# Reshaping a nanobody against a putative pre-16S rRNA nuclease

The binder covers two helical stretches and an adjoining loop on a putative pre-16S rRNA nuclease from the Parcubacteria group, a surface that mixes hydrophobic side chains with polar and acidic ones. The binder is a nanobody, numbered sequentially along its chain, as is the target. All structures here are computer models, and every effect on binding is a prediction drawn from them, not a measurement.

Target sequence: MKLLAIDWGEKRLGLAISQDEKWAFPWKVLEITGLTKAIEAISEIIEAEKIETLVIGLPIGLNGKDTEQTSRIREIVADLRNVLEVPVETVDERLTSEAAEKLNLESGKTKGPTDAVAAAQILETFLQQKNS

Starting nanobody: DVQLVESGGGLVQPGGSLRLSCAASESIASYSKIAWYRQGPGEQRELVAVINKKGYTLYADSVKGRFTISRDNAKNMVYLLMSNLRPEDTAVYYCNRLNSKPWGQGTQVTVSS

Folding the sequences together gives this model.
């Protein structure tokens, strides 16, 4: 099964891909403004790469409650489910290695992985859950 | 192949209204998602509005609140009602199934005084 994972930012989408459900690869970053432009770009990728499932990270707050960003992403997921031809799955970002790294970094640093690497961590988490 | 034919374009003054039509060669009740796109002079084609078979609608930010997509399954028609038109809405408008090829001829909309 071919999978595309997205780390959905305000102006950038981090993308990662898996061809075989075994490995997640950071792929690229798209600079996108607006949901319809994102849908067009994602739809082109789905067709060109024969993607069968889309995976999106949910940035749930560390206390388990939705933040404003979480709510925005849930709305985007609902919109995508209404317009895309492939299943859209979500991953709780608290379960990713990026979330563990962010928790540690709140004590002293602000740097995180690139957007494409963040998407790969989302995809790895999904694959671990699917395979367990 | 299903054919979708656009019509209803024309010349309109700024602030005016226009309704575009998209006629299907067979029942649109089976079509999951139908969309309007547009391509302005020297620009890439962009998605403007989507409607799915349950009536869910989605709009580009540039047209939200001014454009309305609708479908009439009995007539095999999809419409785009455009209100409060602006010069930047000038484009060739296309309807198609979302993510589908090939493209039709489109219908020209020109907003000019």
């Amino acid at each position: 099964m071919k999978l595309l994972a997205i780390d959905w930012g305000e102006k950038r989408l981090g993308l990662a891909i898996s061809q075989d459900e075994k490995w997640a690869f950071p792929w690229k970053v798209l600079e996108i403004t607006g949901l319809t432009k994102a849908i067009e770009a994602i739809s082109e990728i789905i067709e060109a790469e024969k993607i069968e499932t889309l995976v999106i990270g949910l940035p749930i707050g560390l206390n388990g409650k939705d933040t404003e960003q979480t709510s925005r992403i849930r709305e985007i997921v609902a919109d995508l489910r209404n317009v895309l031809e492939v299943p859209v799955e979500t991953v709780d970002e608290r379960l990713t290695s990026e979330a563990a790294e962010k928790l540690n970094l709140e004590s002293g640093k602000t740097k995180g992985p690139t957007d494409a690497v963040a998407a790969a961590q989302i995809l790895e988490t999904f694959l671990q859950q699917k395979n367990s | 192949d299903v054919q979708l034919v656009e019509s209803g374009g024309g010349l309109v003054q700024p602030g005016g209204s226009l309704r575009l039509s998209c006629a299907a060669s067979e029942s649109i009740a089976s079509y999951s998602k139908i969309a309007w796109y547009r391509q302005g002079p020297g620009e890439q084609r962009e998605l403007v509005a989507v409607i799915n078979k349950k009536g869910y609608t989605l709009y580009a930010d540039s047209v939200k609140g001014r454009f309305t997509i609708s479908r009439d399954n009995a007539k095999n028609m999809v419409y785009l009602l455009m209100s409060n038109l602006r010069p930047e809405d000038t484009a060739v408008y296309y309807c198609n199934r979302l993510n589908s090829k090939p493209w039709g001829q489109g219908t020209q909309v020109t907003v000019s005084s």

At the outset, the nanobody's CDR2 lies against target Leu35, Asp79, Asn82 and Val83. CDR1 reaches Val83 and Glu85, CDR3 meets Ser43 and Val83, and the framework touches Thr36, Lys37 and Glu40. Each round alters the working design, the best one so far, and is compared with it.

## Round 1: Lys33Trp

Lys33Trp, in CDR1, ranks far lower than the starting design. The lysine rests against target Val83 and forms a salt bridge with Glu85. With tryptophan, the model finds no reliable placement for the nanobody, perhaps because the rigid ring is too bulky here. Lys33 stays.

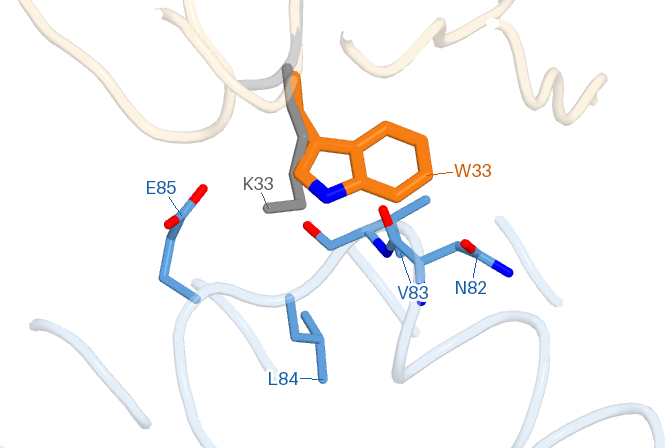
Lys33Trp is laid onto the earlier pose near target Val83 and Glu85, with the old side chain gray, the new one orange and target residues blue. Each close-up shows one of several predicted models, with close polar atoms joined by dashes; only those that persist from model to model count as bonds in the text.

## Round 2: Ser32Arg/Leu58Arg

Ser32Arg/Leu58Arg is predicted to be strongly deleterious. Ser32 in CDR1 only grazes target Glu85, while Leu58 in CDR2 lies against Leu35 and Asp79. The variant has no dependable pose. A charge beside hydrophobic Leu35 could be costly, but the two changes cannot be judged separately, and both are dropped.

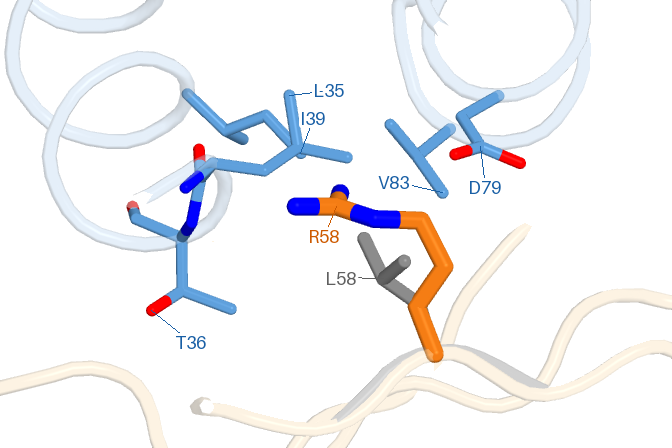
Leu58Arg is overlaid on the earlier pose, among target Leu35, Ile39, Asp79 and Val83.

## Round 3: Leu58Gln

Leu58Gln is predicted to impair binding severely. Leucine's contacts with target Leu35 and Asp79 give way to an uncertain pose. Glutamine is close to leucine in size, so its polar amide is the likely problem on this partly hydrophobic patch. The working design keeps Leu58.

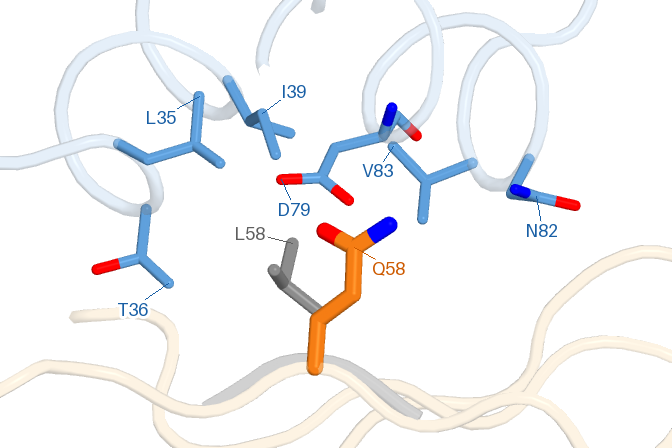
Leu58Gln is superimposed on the earlier pose beside target Leu35, Asp79 and Val83.

## Round 4: Lys33Ser

Lys33Ser ranks higher. The salt bridge to target Glu85 goes, and serine instead hydrogen-bonds to the backbone of Val83. Binder Ser32 now settles against Glu85, and Leu98 reaches Ile39. A small side chain may let the surfaces fit more closely, which would also explain the result with tryptophan. Ser33 enters the working design.

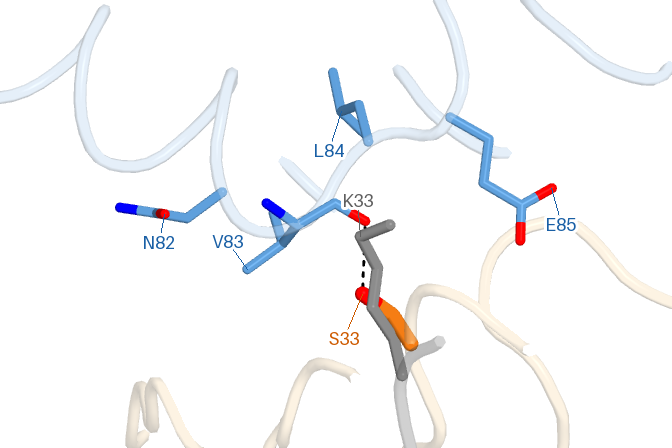
Lys33Ser is shown with target Asn82, Val83, Leu84 and Glu85.

## Round 5: Ser32Met

Ser32Met is predicted to be neutral. Serine lies against target Glu85, whereas the longer methionine only brushes it. The position seems to have room for a long side chain, but this nonpolar one finds no new partner. Ser32 is retained.

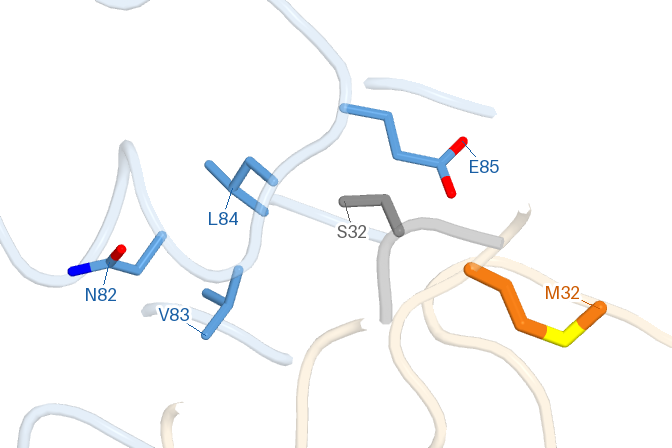
Ser32Met appears beside target Asn82 through Glu85.

## Round 6: Ser33Gly/Lys101Ala

Ser33Gly/Lys101Ala ranks much lower. Glycine loses the hydrogen bond to the backbone of target Val83, and binder Tyr56 no longer nestles against Asp79 and Val83. Position 101, in CDR3, has no lasting target contact as either residue. The missing serine hydroxyl is therefore the likelier cause, though it is not tested alone. Neither change is kept.

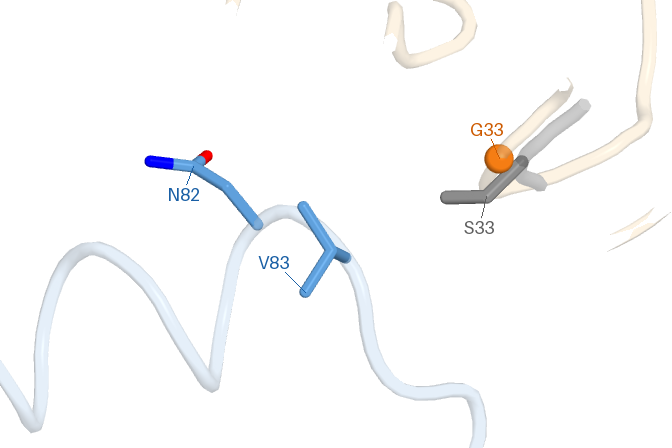
Ser33Gly is drawn next to target Asn82 and Val83.

## Round 7: Tyr59Phe/Arg97Asn

Tyr59Phe/Arg97Asn is predicted to be harmful. Position 59 in CDR2 skims target Thr36 with either ring. In CDR3, Arg97's faint contact with Glu85 disappears, and binder Asn99 comes away from Ser43. Removing a positive charge near an acidic surface may matter, but these small shifts do not settle the cause. The pair is discarded.

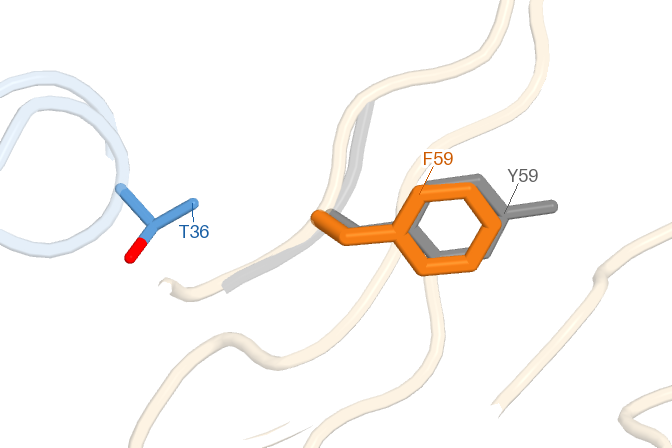
Tyr59Phe is shown near target Thr36.

## Round 8: Ser32Lys

Ser32Lys is predicted to improve binding. Where serine only leans on target Glu85, lysine hydrogen-bonds to the backbone of Arg81 and Leu84 and lies along Asn82, Leu84 and Glu85. Binder Ser33 and Leu58 also close onto Val83. Backbone carbonyls left exposed at the end of a helix suit an ammonium group, which may be why lysine does what methionine does not. Lys32 is carried forward.

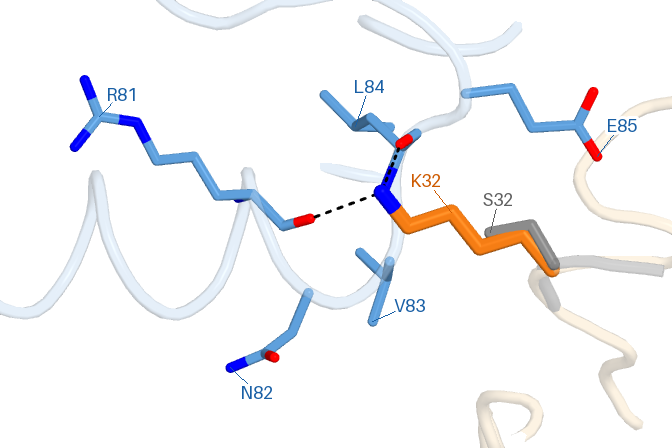
Ser32Lys is pictured with target Arg81 through Glu85.

## Round 9: Ser33Thr/Tyr56His

Ser33Thr/Tyr56His ranks far below the working design. Threonine preserves the hydrogen bond to the backbone of target Val83 but loses serine's snug fit against that residue. In CDR2, Tyr56 hydrogen-bonds to Asp79 and covers Asp79, Asn82 and Val83, while the shorter histidine reaches only Asn82, with which it forms a hydrogen bond. Either loss could contribute, and both changes are set aside.

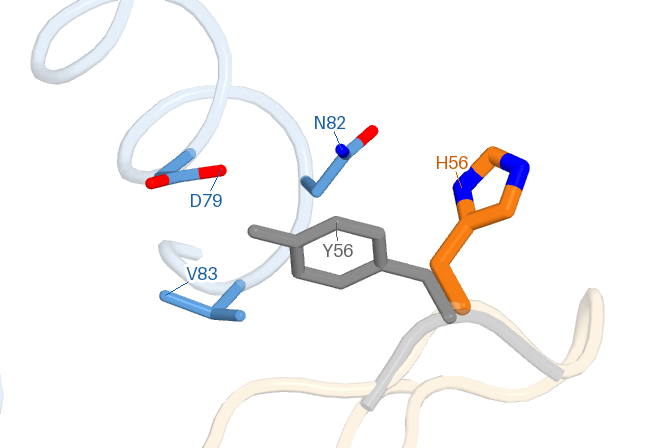
Tyr56His is shown against target Asp79, Asn82 and Val83.

## Round 10: Tyr59Thr

Tyr59Thr is predicted to be harmless, though it brings no gain. Both residues make only glancing contact with target Thr36, so the aromatic ring appears to add little to the interface. The working design retains Tyr59.

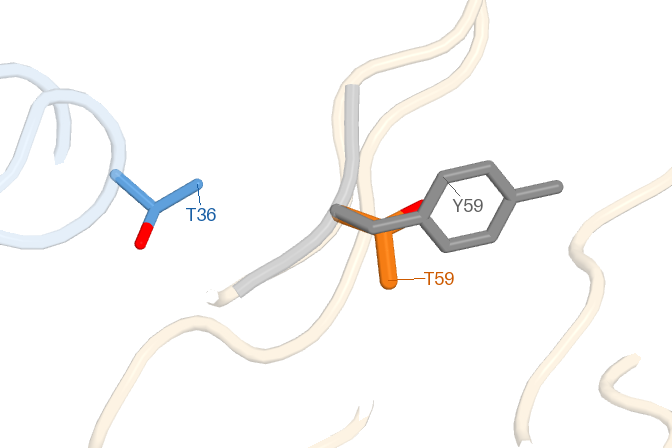
Tyr59Thr appears alongside target Thr36.

## Round 11: Tyr56Val/Tyr59Ile

Tyr56Val/Tyr59Ile is predicted to be highly deleterious. Val56 touches target Asn82 but loses tyrosine's hold on Asp79 and Val83. Ile59 grazes Thr36 as before. Since position 59 tolerates threonine, suspicion falls mainly on position 56. Both tyrosines stay.

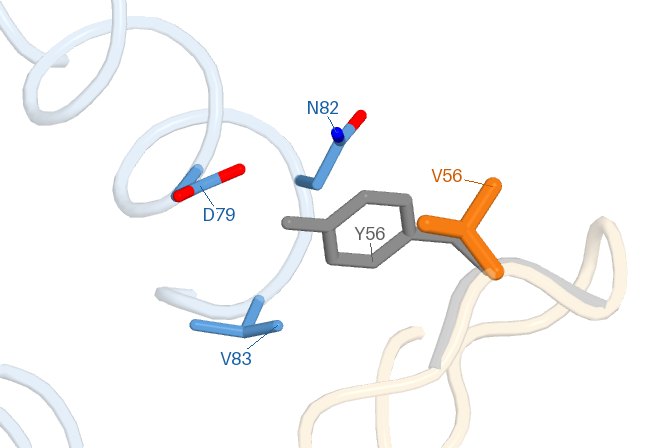
Tyr56Val is drawn with target Asp79, Asn82 and Val83.

## Round 12: Asn52Asp/Asn99Tyr

Asn52Asp/Asn99Tyr ranks much lower. In CDR2, Asn52 hydrogen-bonds to the backbone of target Asn82, a bond lost with aspartate, which has no side-chain donor. In CDR3, Asn99 lies against Ser43 and Glu44. Tyrosine spreads across Ser43, Ile46, Leu84 and Glu85 and hydrogen-bonds to the Glu85 backbone.

Meanwhile, binder Ser33 and Leu58 loosen from Val83, and Arg97 loses a salt bridge to Glu85. The new contacts may come at the expense of the central fit, although either change could be responsible. Neither is adopted.

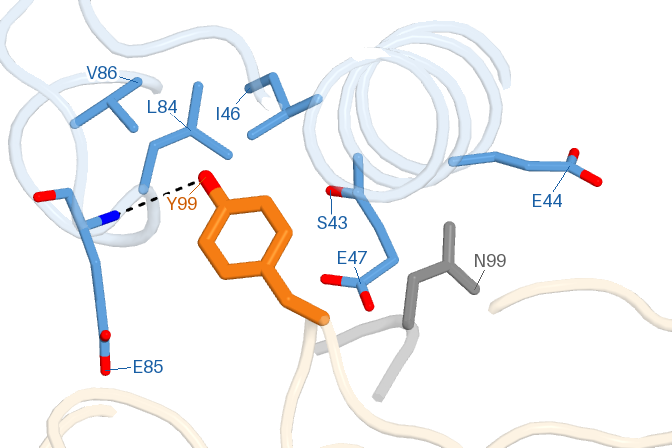
Asn99Tyr is shown among target Ser43, Glu44, Ile46, Leu84 and Glu85.

## Round 13: Tyr56Pro

Tyr56Pro is predicted to impair binding sharply. Proline keeps contact with target Asn82 but gives up Val83 and the hydrogen bond to Asp79. Binder Leu58 gains contact with Ile39, evidently too little to compensate. Proline may also strain the CDR2 backbone. Tyr56 remains.

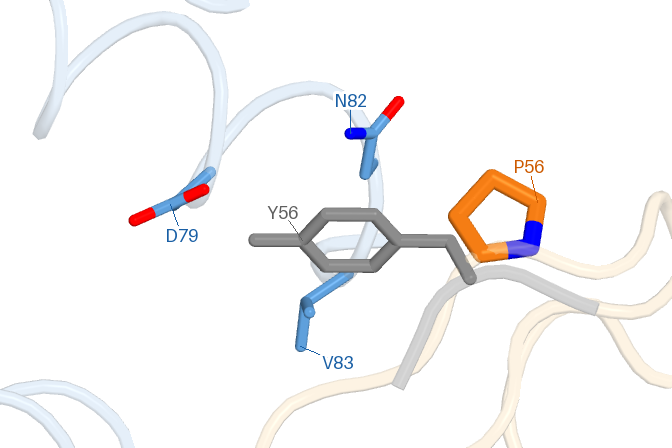
Tyr56Pro is pictured beside target Asp79, Asn82 and Val83.

## Round 14: Ser33Val/Leu98Asn

Ser33Val/Leu98Asn is predicted to be very harmful. Valine still touches target Val83 but lacks a hydroxyl to bond with its backbone. In CDR3, Leu98 rests on Ile39 and Val83, whereas asparagine merely skims Ser43 and Glu85. Binder Leu58 shifts from Val83 to Ile39, and Asn52 gains a hydrogen bond to Asn82. Each change plausibly mismatches the local chemistry, and both are dropped.

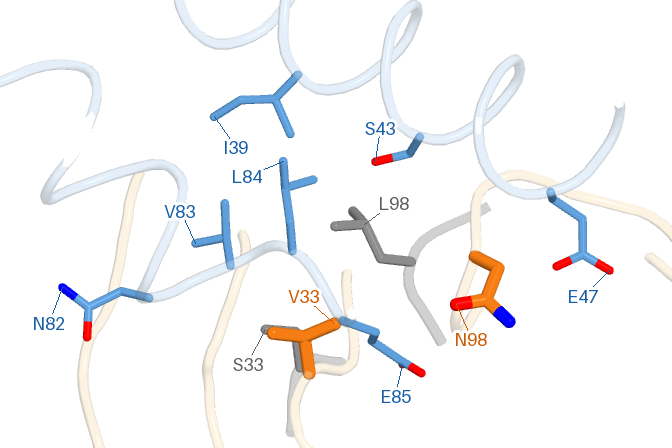
Leu98Asn and Ser33Val are shown with target Ile39, Ser43, Val83 and Glu85.

## Round 15: Leu58Phe

Leu58Phe ranks far lower. Phenylalanine keeps leucine's contacts with target Leu35 and Val83 and adds Thr36 and Ile39, but leaves Asp79. Binder Ser33 loses its close fit against Val83, as does Tyr56 against Asp79 and Val83. The ring probably crowds its neighbors out of position, suggesting that this site needs limited bulk as well as hydrophobicity. Leu58 stays.

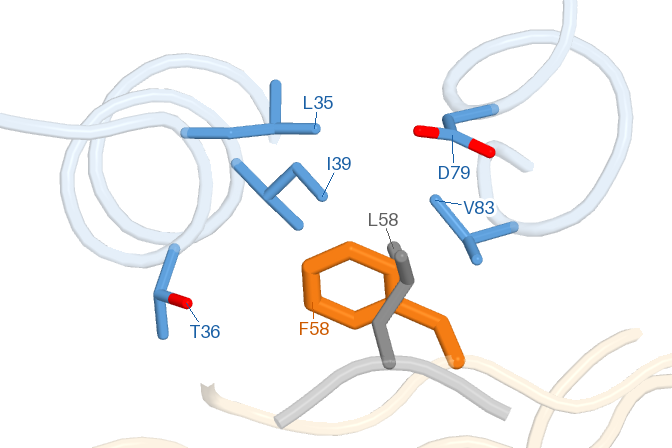
Leu58Phe is drawn among target Leu35, Thr36, Ile39, Asp79 and Val83.

## Round 16: Lys32Gly/Leu98Ser

Lys32Gly/Leu98Ser is predicted to be severely deleterious. It removes both the lysine that bonds to the backbone of target Arg81 and Leu84 and the leucine that covers Ile39 and Val83. No trustworthy pose emerges, and the share due to each change is unknown. The working design is unchanged.

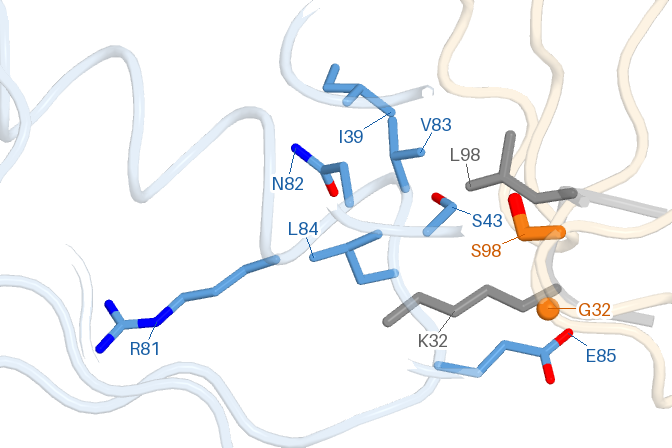
Lys32Gly and Leu98Ser appear with target Ile39, Ser43 and Arg81 through Glu85.

## Round 17: Tyr56Ile

Tyr56Ile ranks lower. Like valine and proline, isoleucine touches target Asn82 but not Asp79 or Val83. Hydrophobic bulk alone seems unable to replace a long ring whose hydroxyl can reach Asp79, so Tyr56 is kept.

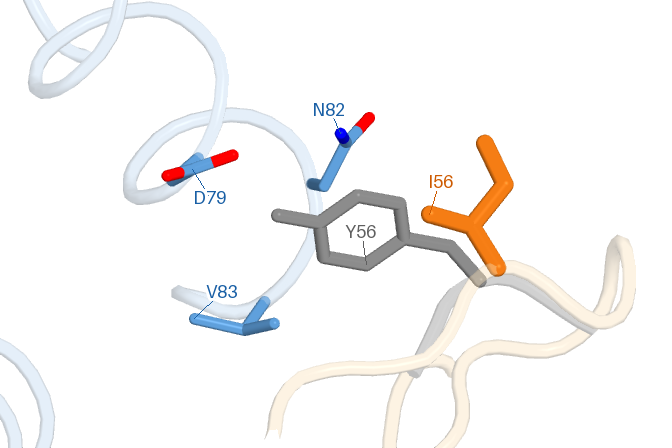
Tyr56Ile is shown next to target Asp79, Asn82 and Val83.

## Round 18: Leu58Ile/Asn99Gly

Leu58Ile/Asn99Gly is predicted to be beneficial. Isoleucine maintains leucine's contacts with target Leu35, Asp79 and Val83 and adds Ile39. Glycine trades asparagine's contact with Ser43 and Glu44 for a light touch on those residues and Glu47. Binder Arg97 gains a salt bridge to Glu47, while Tyr56 slips off Val83. A better hydrophobic fit, a freer CDR3 or both could explain the gain. Both changes join the working design.

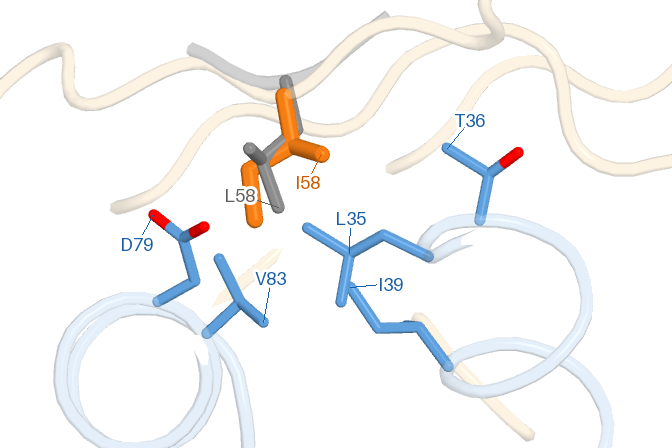
Leu58Ile is pictured with target Leu35, Thr36, Ile39, Asp79 and Val83.

## What this target wants from a binder

The best design overall carries Ser32Lys/Lys33Ser/Leu58Ile/Asn99Gly. It ranks far higher than the start, and its interface is modelled with confidence.

Final nanobody: DVQLVESGGGLVQPGGSLRLSCAASESIASYKSIAWYRQGPGEQRELVAVINKKGYTIYADSVKGRFTISRDNAKNMVYLLMSNLRPEDTAVYYCNRLGSKPWGQGTQVTVSS

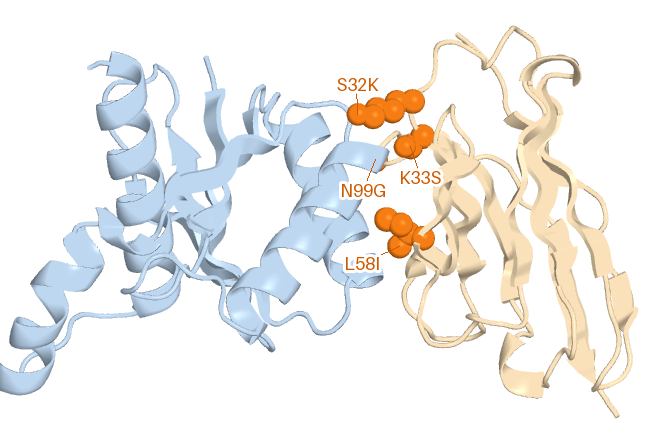
The final complex is shown with the target pale blue, the binder pale orange and side chains that differ from the start as orange spheres.

The predictions favor medium-sized aliphatic side chains over the target's Leu35, Ile39 and Val83. Binder Ile58 and Leu98 provide them, supported by Leu47 and Val50, which are never varied. At position 58, leucine or isoleucine fits, while polar glutamine and bulky phenylalanine are disfavored.

Around this patch, the predictions favor well-placed hydrogen-bond donors. Binder Lys32 reaches the backbone of target Arg81 and Leu84, the small Ser33 that of Val83, and Asn52 that of Asn82. Position 56 prefers tyrosine, with its hydroxyl on target Asp79, to every replacement tried. At the edge, binder Arg97 pairs with target Glu47 and position 99 accepts glycine, though neither is tested alone, and position 59 appears tolerant.

The changes to avoid, by these predictions, are large side chains at position 33, shorter ones at position 56, and probably polar ones at position 98. Added contacts are no guarantee of a gain, especially when they loosen the fit around target Val83.